# Designing a minibinder for a DUF2000 protein

The surface this binder covers has two kinds of chemistry: positively charged arginines and lysines, and a nonpolar patch of prolines, valine and leucines, presented largely on loops. It belongs to a DUF2000 domain-containing protein from Actinomycetes.

The target sequence, which may be one domain of that protein: MPMHQSIQRSEVTPVRVVLTVKTGLPLVHAVNAATVLGASVGAAASLPLGPAGNDASGTRYPGIVTTPVPILHAPAEELTSLFRTANSDDELTVLCLTETARQARTYDDYLTTLATTNAADSNIIGLVIAGPRSKVTKLTKRLPLLGTT

The starting minibinder, 81 residues long: IEETLRQLERVDLRHAGYLIDRLIEEFIEEYKGQMDDPEVSNHADDIAELEEELANGEIDQADYARDVINLFDTFRFIESQ

The two are predicted to dock like this:
Amino acid sequence: MPMHQSIQRSEVTPVRVVLTVKTGLPLVHAVNAATVLGASVGAAASLPLGPAGNDASGTRYPGIVTTPVPILHAPAEELTSLFRTANSDDELTVLCLTETARQARTYDDYLTTLATTNAADSNIIGLVIAGPRSKVTKLTKRLPLLGTT
Amino acid sequence: IEETLRQLERVDLRHAGYLIDRLIEEFIEEYKGQMDDPEVSNHADDIAELEEELANGEIDQADYARDVINLFDTFRFIESQ
């Protein structure tokens, strides 16, 4: 009788996802940034959906993402610095939304304008980082949760 | 925990040490039977790292207080999911 301890070590390190918006954005811009970056990181990091469920009356509700995504805020200088640091780390999935992207009428117009913008002049208004918990926490621990100061 | 966090909103963080100590004590008491949960043990480890940074002079008291508050806000958000 084999005594087997099948430790199925997770092939996937638990992913921490943190989304940061520029402090002081109008509500509509912050919601748009979070929506666009949330959809983007869901695809880029393959974030899992839960199963569908039913309520007590039998109504079916399709599954939604199971990963918590805390939303933080930071002033423009800190967002730019955070992006530069996180984007250089191969273990992190890093996506950003610039004011250029928000204003562009088409994605091609966005890319054209971006190609003529210096990094020092990029106006990052939102940033999402996904990766190993300890790395993401160390990068973002100075930043407050949206709704706090 | 929630009340202590609310009180911390109204104080000068350079002088918040008593409230930060109370916050950490409240966390330990509330979660003492749950230290095998990685979210709980990782939160404790994050706090311990901040305590070392303060002791080594890598951050000052105001930075320490801010970082502890942020860690707690994020921890409580994630636990509520």

The binder's third helix faces target Arg16, Arg133 and Lys141. Its fourth runs along the target loop from Lys141 to Leu145 and reaches Pro68, Val69 and Pro70. All structures and binding effects here are computed estimates, untested by experiment. Each design is made from, and compared with, the best so far, called the reference.

1. What do D73S and I78Y do in helix 4? The modelled interaction gets weaker. Ser73 still rests against target Leu145, while Tyr78 keeps isoleucine's contacts, adds target Pro70 and hydrogen-bonds to the Val17 backbone. Elsewhere, binder Asp63 loses its salt bridge to target Arg142, but other bridges form, so the contacts offer no clear explanation.

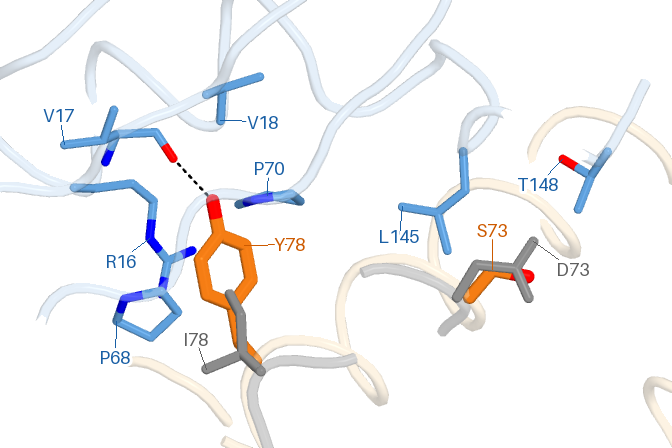
I78Y and D73S, with old side chains gray and new ones orange, and target residues including Val17, Pro70 and Leu145 in blue. In every panel, a dashed line is a polar contact in that particular model; the text goes by what most predictions agree on, which may be fewer bonds.

2. How about L50W in helix 3, with Q81I at the binder's tip? The modelled interaction becomes much weaker. Leu50 lay against target Lys141 and Gln81 against Pro68, but the variant cannot be placed reliably. Tryptophan may be too bulky here, though either substitution could be responsible.

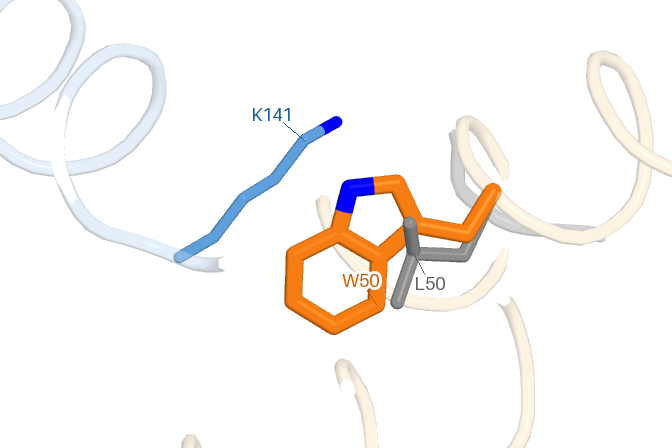
L50W beside target Lys141, overlaid on the earlier design's pose.

3. What happens with E25R in helix 2 and F77W in helix 4? The modelled interaction gets stronger, and both substitutions enter the reference. Position 25 has no lasting target contact before or after. Trp77 keeps phenylalanine's contacts with target Val69 and Pro70 and also reaches Leu145. The larger ring plausibly covers more nonpolar surface, although its effect is not isolated.

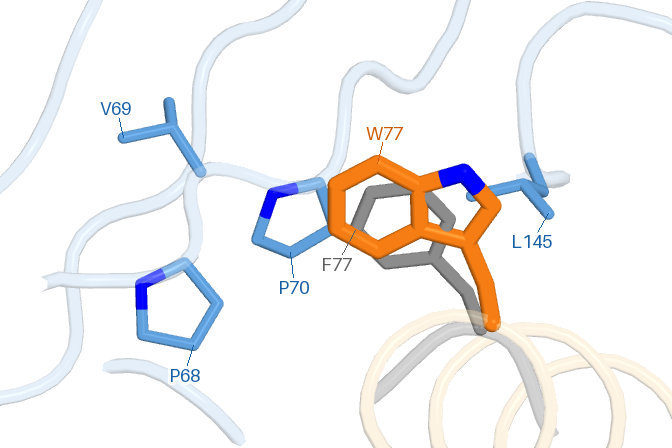
F77W with target Pro68, Val69, Pro70 and Leu145.

4. What comes of two tyrosines, N42Y and R66Y? The result is a much weaker modelled interaction. Asn42 in helix 3 sat against target Arg133, while Arg66 in helix 4 only grazed Arg142 and Thr149. No dependable arrangement emerges to show what either new ring does.

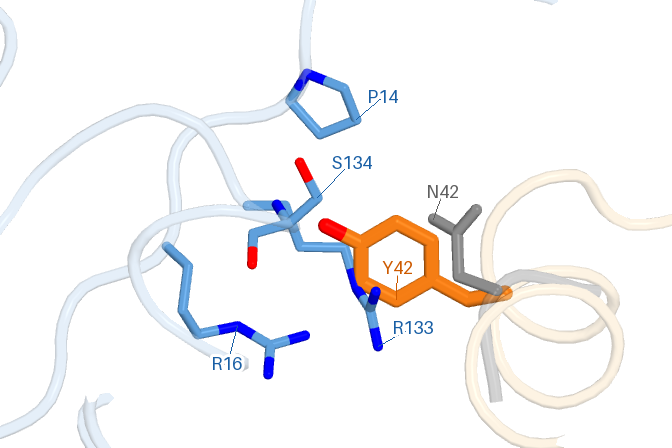
N42Y near target Arg16 and Arg133, overlaid on the earlier design's pose.

5. How do H43Q and D67M fare? They weaken the modelled interaction. Position 43 just brushes target Arg133 either way. In helix 4, Met67 lies against target Lys141 and Arg142 as aspartate did, but cannot keep the salt bridge to Arg142. That suggests the charge matters as well as the fit.

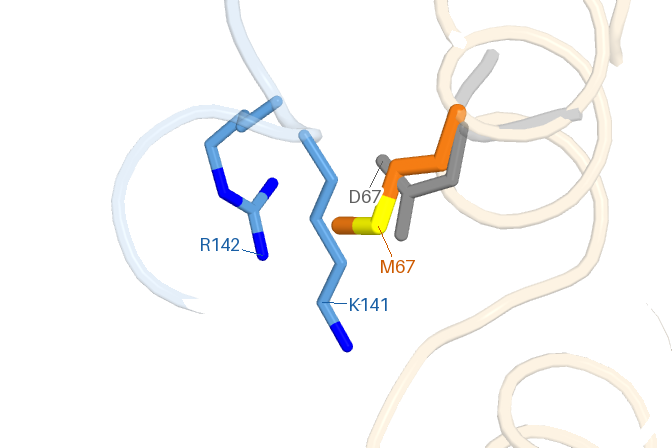
D67M beside target Lys141 and Arg142.

6. What if helix 4 takes R66L and N70R? The modelled interaction weakens sharply. Position 66 stays peripheral. Asn70 hydrogen-bonded to the target backbone at Lys141, Arg142 and Leu143, whereas Arg70 bonds at Arg142 and Thr149, and salt bridges rearrange elsewhere. A long, positive side chain may be a poor match for this already positive loop.

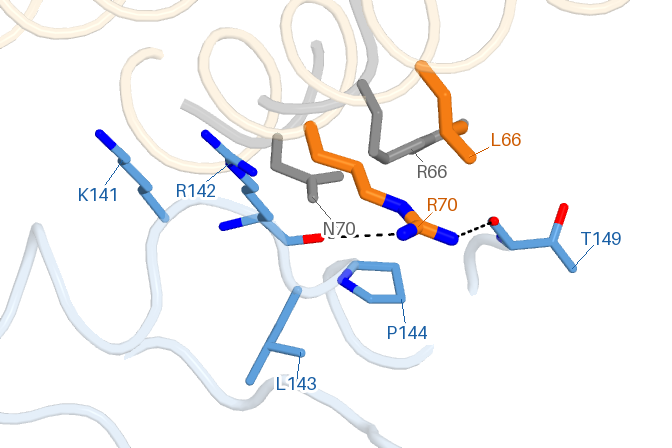
N70R and R66L with target Lys141 through Pro144 and Thr149.

7. And N42D with L50F, both in helix 3? This pair strengthens the modelled interaction and joins E25R and F77W in the reference. Asp42 turns asparagine's contact with target Arg133 into a salt bridge, and Phe50 extends leucine's packing on target Lys141 to Arg142. Binder Asp46 switches its bridge from Arg133 to Lys141, where binder Glu49 also replaces Glu53. Charge pairing and broader packing may both contribute.

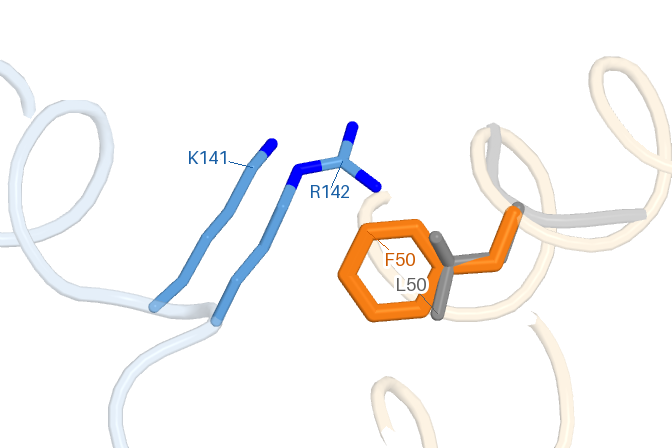
L50F with target Lys141 and Arg142, the old binder overlaid on the new pose.

8. Where do D46Q and I78L lead? To a weaker modelled interaction. Gln46 in helix 3 offers target Lys141 a hydrogen bond in place of aspartate's salt bridge. Leu78 in helix 4 stays on target Pro70 but trades Arg16 for Pro68. The lost charge pair is a plausible cost, as is the altered packing.

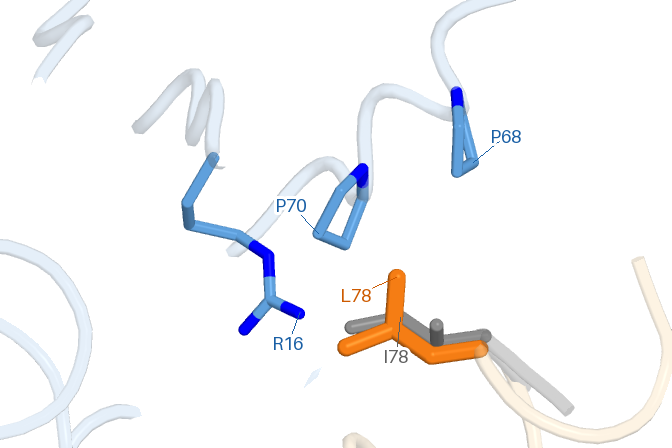
I78L with target Arg16, Pro68 and Pro70.

9. What follows from N70V and Q81N? The modelled interaction is far weaker, with no trustworthy placement of the binder. Valine's side chain cannot make Asn70's hydrogen bond to the target's Arg142 backbone, and shortening Gln81 might disturb its contact with target Pro68.

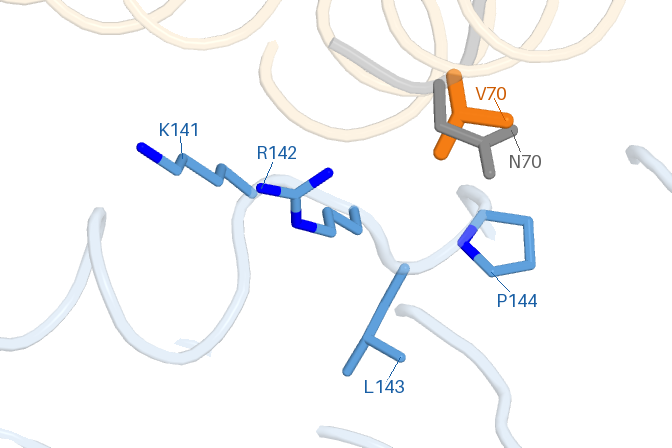
N70V by target Lys141 through Pro144, overlaid on the earlier design's pose.

10. How does helix 4 respond to adjacent leucines, D73L and T74L? The modelled interaction gets much weaker. Leu73 meets target Thr148 instead of Leu145, while Leu74 touches target Pro70 just as threonine did. Binder Glu49 loses its bridge to target Arg142, though binder Glu39 gains one to Arg133. These modest shifts do not readily explain so large a drop.

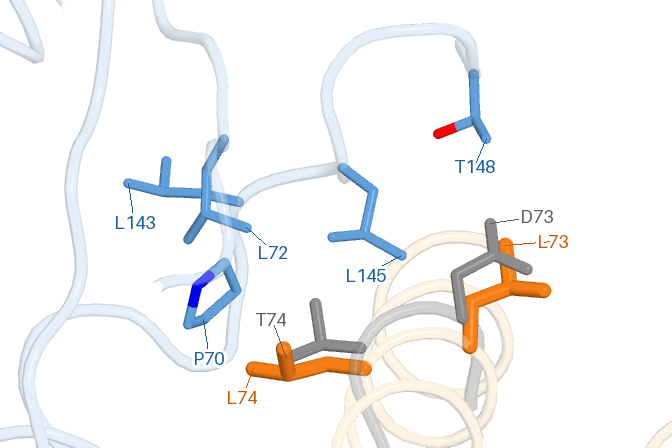
T74L and D73L near target Pro70, Leu145 and Thr148.

11. What about moving the tryptophan, with D73W and W77F? The modelled interaction is about the same, so the reference stands. Trp73 keeps aspartate's contact with target Leu145 and adds Thr148. Phe77 gives up target Pro68 but retains Val69, Pro70 and Leu145. A gain may offset a loss, or neither may matter much.

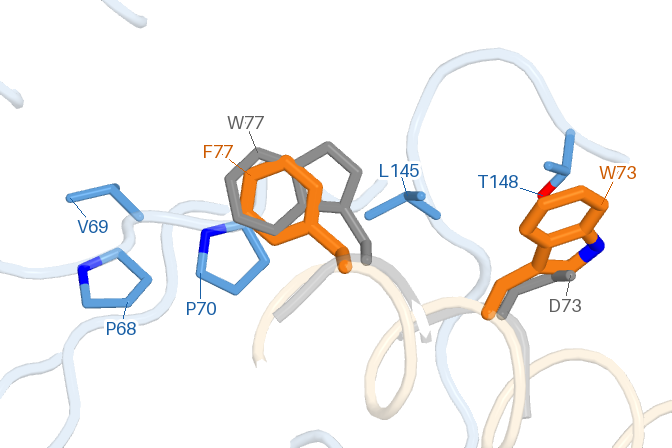
W77F and D73W with target Pro68 through Pro70, Leu145 and Thr148.

12. What is the effect of L71W and W77Y in helix 4? They leave the modelled interaction essentially unchanged, and neither is kept. Leu71 only skimmed target Lys141, whereas Trp71 settles against it and Thr137. Tyr77 holds target Val69 and Pro70 but loses Pro68 and Leu145, so packing gained may balance packing lost.

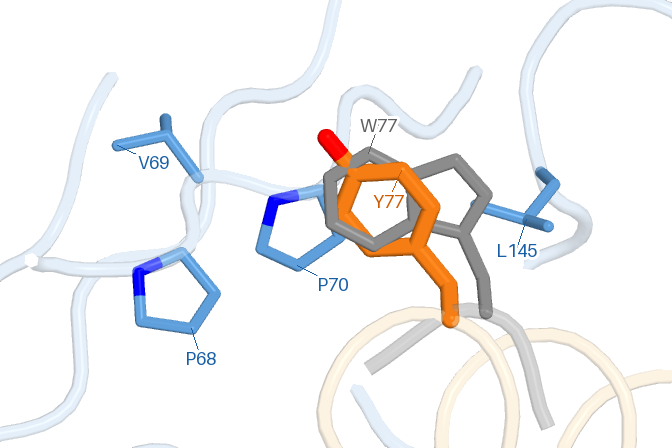
W77Y with target Pro68, Val69, Pro70 and Leu145.

13. How do E39D and L71H compare with the reference? Their modelled interaction is much weaker, and the binder's position is uncertain. Glu39 in helix 3 formed a salt bridge with target Arg16, which the shorter aspartate may struggle to reach. Leu71 hardly met the target, but a more polar histidine could disturb the binder's own packing.

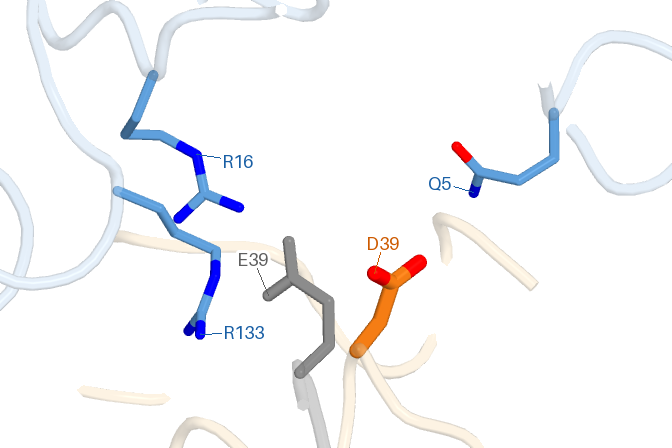
E39D near target Gln5, Arg16 and Arg133, overlaid on the earlier design's pose.

14. What if helix 3 carries E49D and E53N? The modelled interaction weakens. Glu49 bridged both Lys141 and Arg142 on the target, but Asp49 reaches only Lys141. Neutral Asn53 loses glutamate's bridge to Arg142 and finds no steady partner. Both length and charge appear useful here.

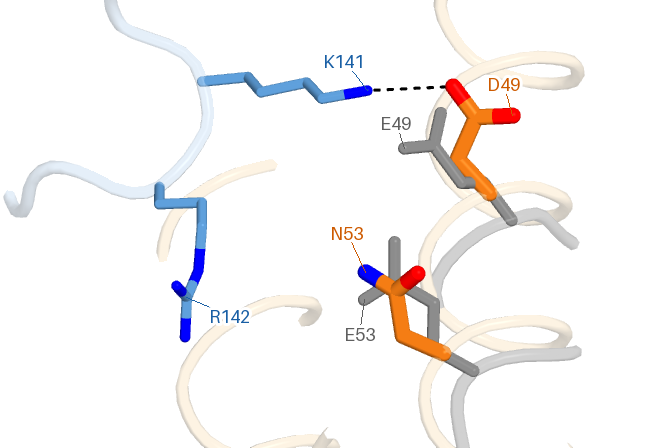
E49D and E53N with target Lys141 and Arg142.

15. What happens when E39R is paired with D73S? A far weaker modelled interaction results. Arg39 loses glutamate's bridge to target Arg16, and Ser73 now only grazes target Leu145. The binder shifts, its Asp46 leaving target Lys141 for Arg16 and Arg133. Repulsion between the new arginine and the target's arginines could drive that movement.

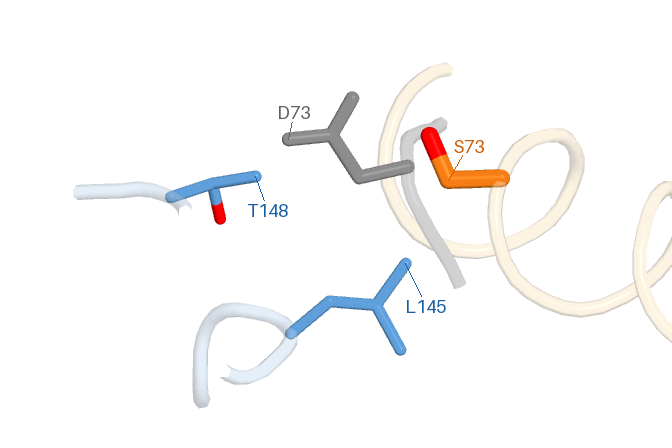
D73S with target Leu145 and Thr148.

16. How about neighbouring glutamines, N70Q and L71Q? The modelled interaction weakens greatly, and no reliable complex emerges. Glutamine retains Asn70's amide, but its extra carbon may misalign the hydrogen bond to the target's Arg142 backbone. Making position 71 polar, at the edge of target Lys141, could also contribute.

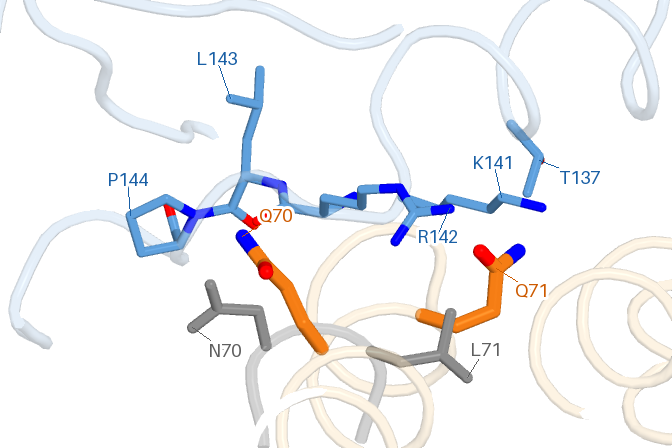
N70Q and L71Q near target Thr137 and Lys141 through Pro144, overlaid on the earlier design's pose.

17. What do D42L and Q81M bring? They make the modelled interaction much weaker. Leucine cannot reproduce Asp42's salt bridge with target Arg133, and methionine replaces the glutamine that lay against target Pro68. With the binder's placement unresolved, the new contacts are unknown.

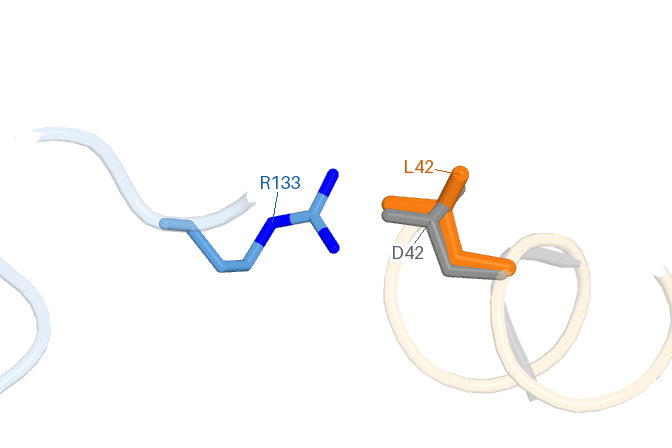
D42L beside target Arg133, overlaid on the earlier design's pose.

18. How does E53A fare alongside L71Y? The modelled interaction gets weaker. Tyr71 makes fuller contact with target Lys141 than leucine did, but Ala53 cannot form a salt bridge to target Arg142, and binder Glu49 loses its bridge there too. The added packing seems not to repay those losses.

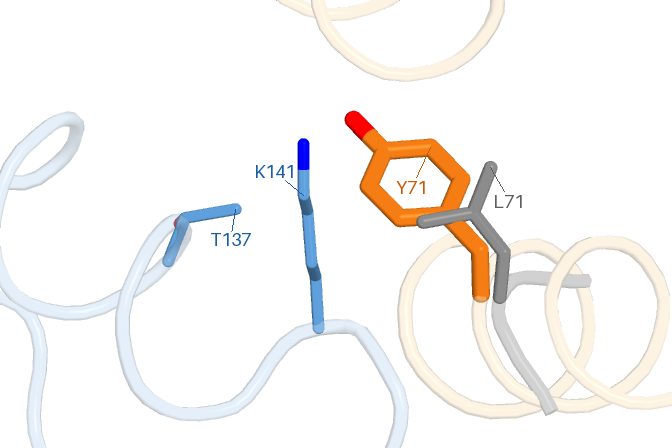
L71Y with target Thr137 and Lys141.

The best design overall is design 7, which carries E25R, N42D, L50F and F77W. Its modelled interaction is much stronger than that of the starting binder.

Its sequence: IEETLRQLERVDLRHAGYLIDRLIREFIEEYKGQMDDPEVSDHADDIAEFEEELANGEIDQADYARDVINLFDTFRWIESQ

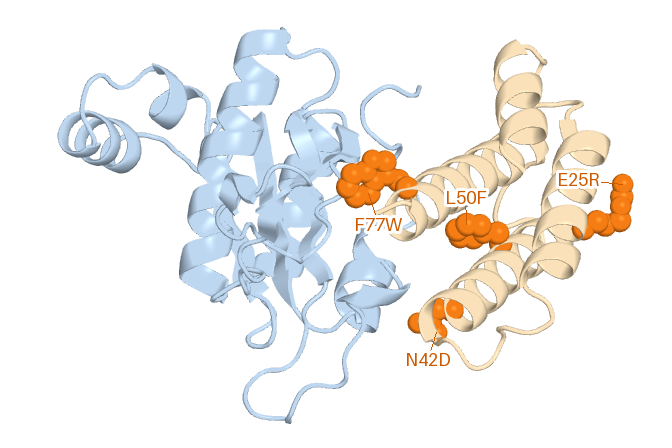
The whole final complex, with the target pale blue, the binder pale orange and side chains that differ from the start as orange spheres.

Against this target, the predictions favor an acidic face on binder helix 3: Glu39 for target Arg16, Asp42 for Arg133, and Asp46, Glu49 and Glu53 for the Lys141 and Arg142 pair. Binder Phe50 packs against that same pair, and Asp67 adds a bridge to Arg142 from helix 4.

Further along helix 4, they favor a short amide, Asn70, to hydrogen-bond with the target's loop backbone, and an aromatic ring at 77 over the nonpolar patch. Tryptophan covers that patch most widely, though phenylalanine and tyrosine do about as well in designs with a tryptophan nearby. Binder Asp73, Thr74, Ile78 and Gln81 complete the packing around target Leu145, Pro70 and Pro68.

The predictions argue against neutralizing, shortening or reversing the acids that form salt bridges, and against replacing binder Arg66, Asn70 or Gln81. Because the substitutions come in pairs, these are patterns rather than verdicts on single residues. Extra bulk is no dependable gain: the favored design broadens its packing while keeping the target's positive charges paired.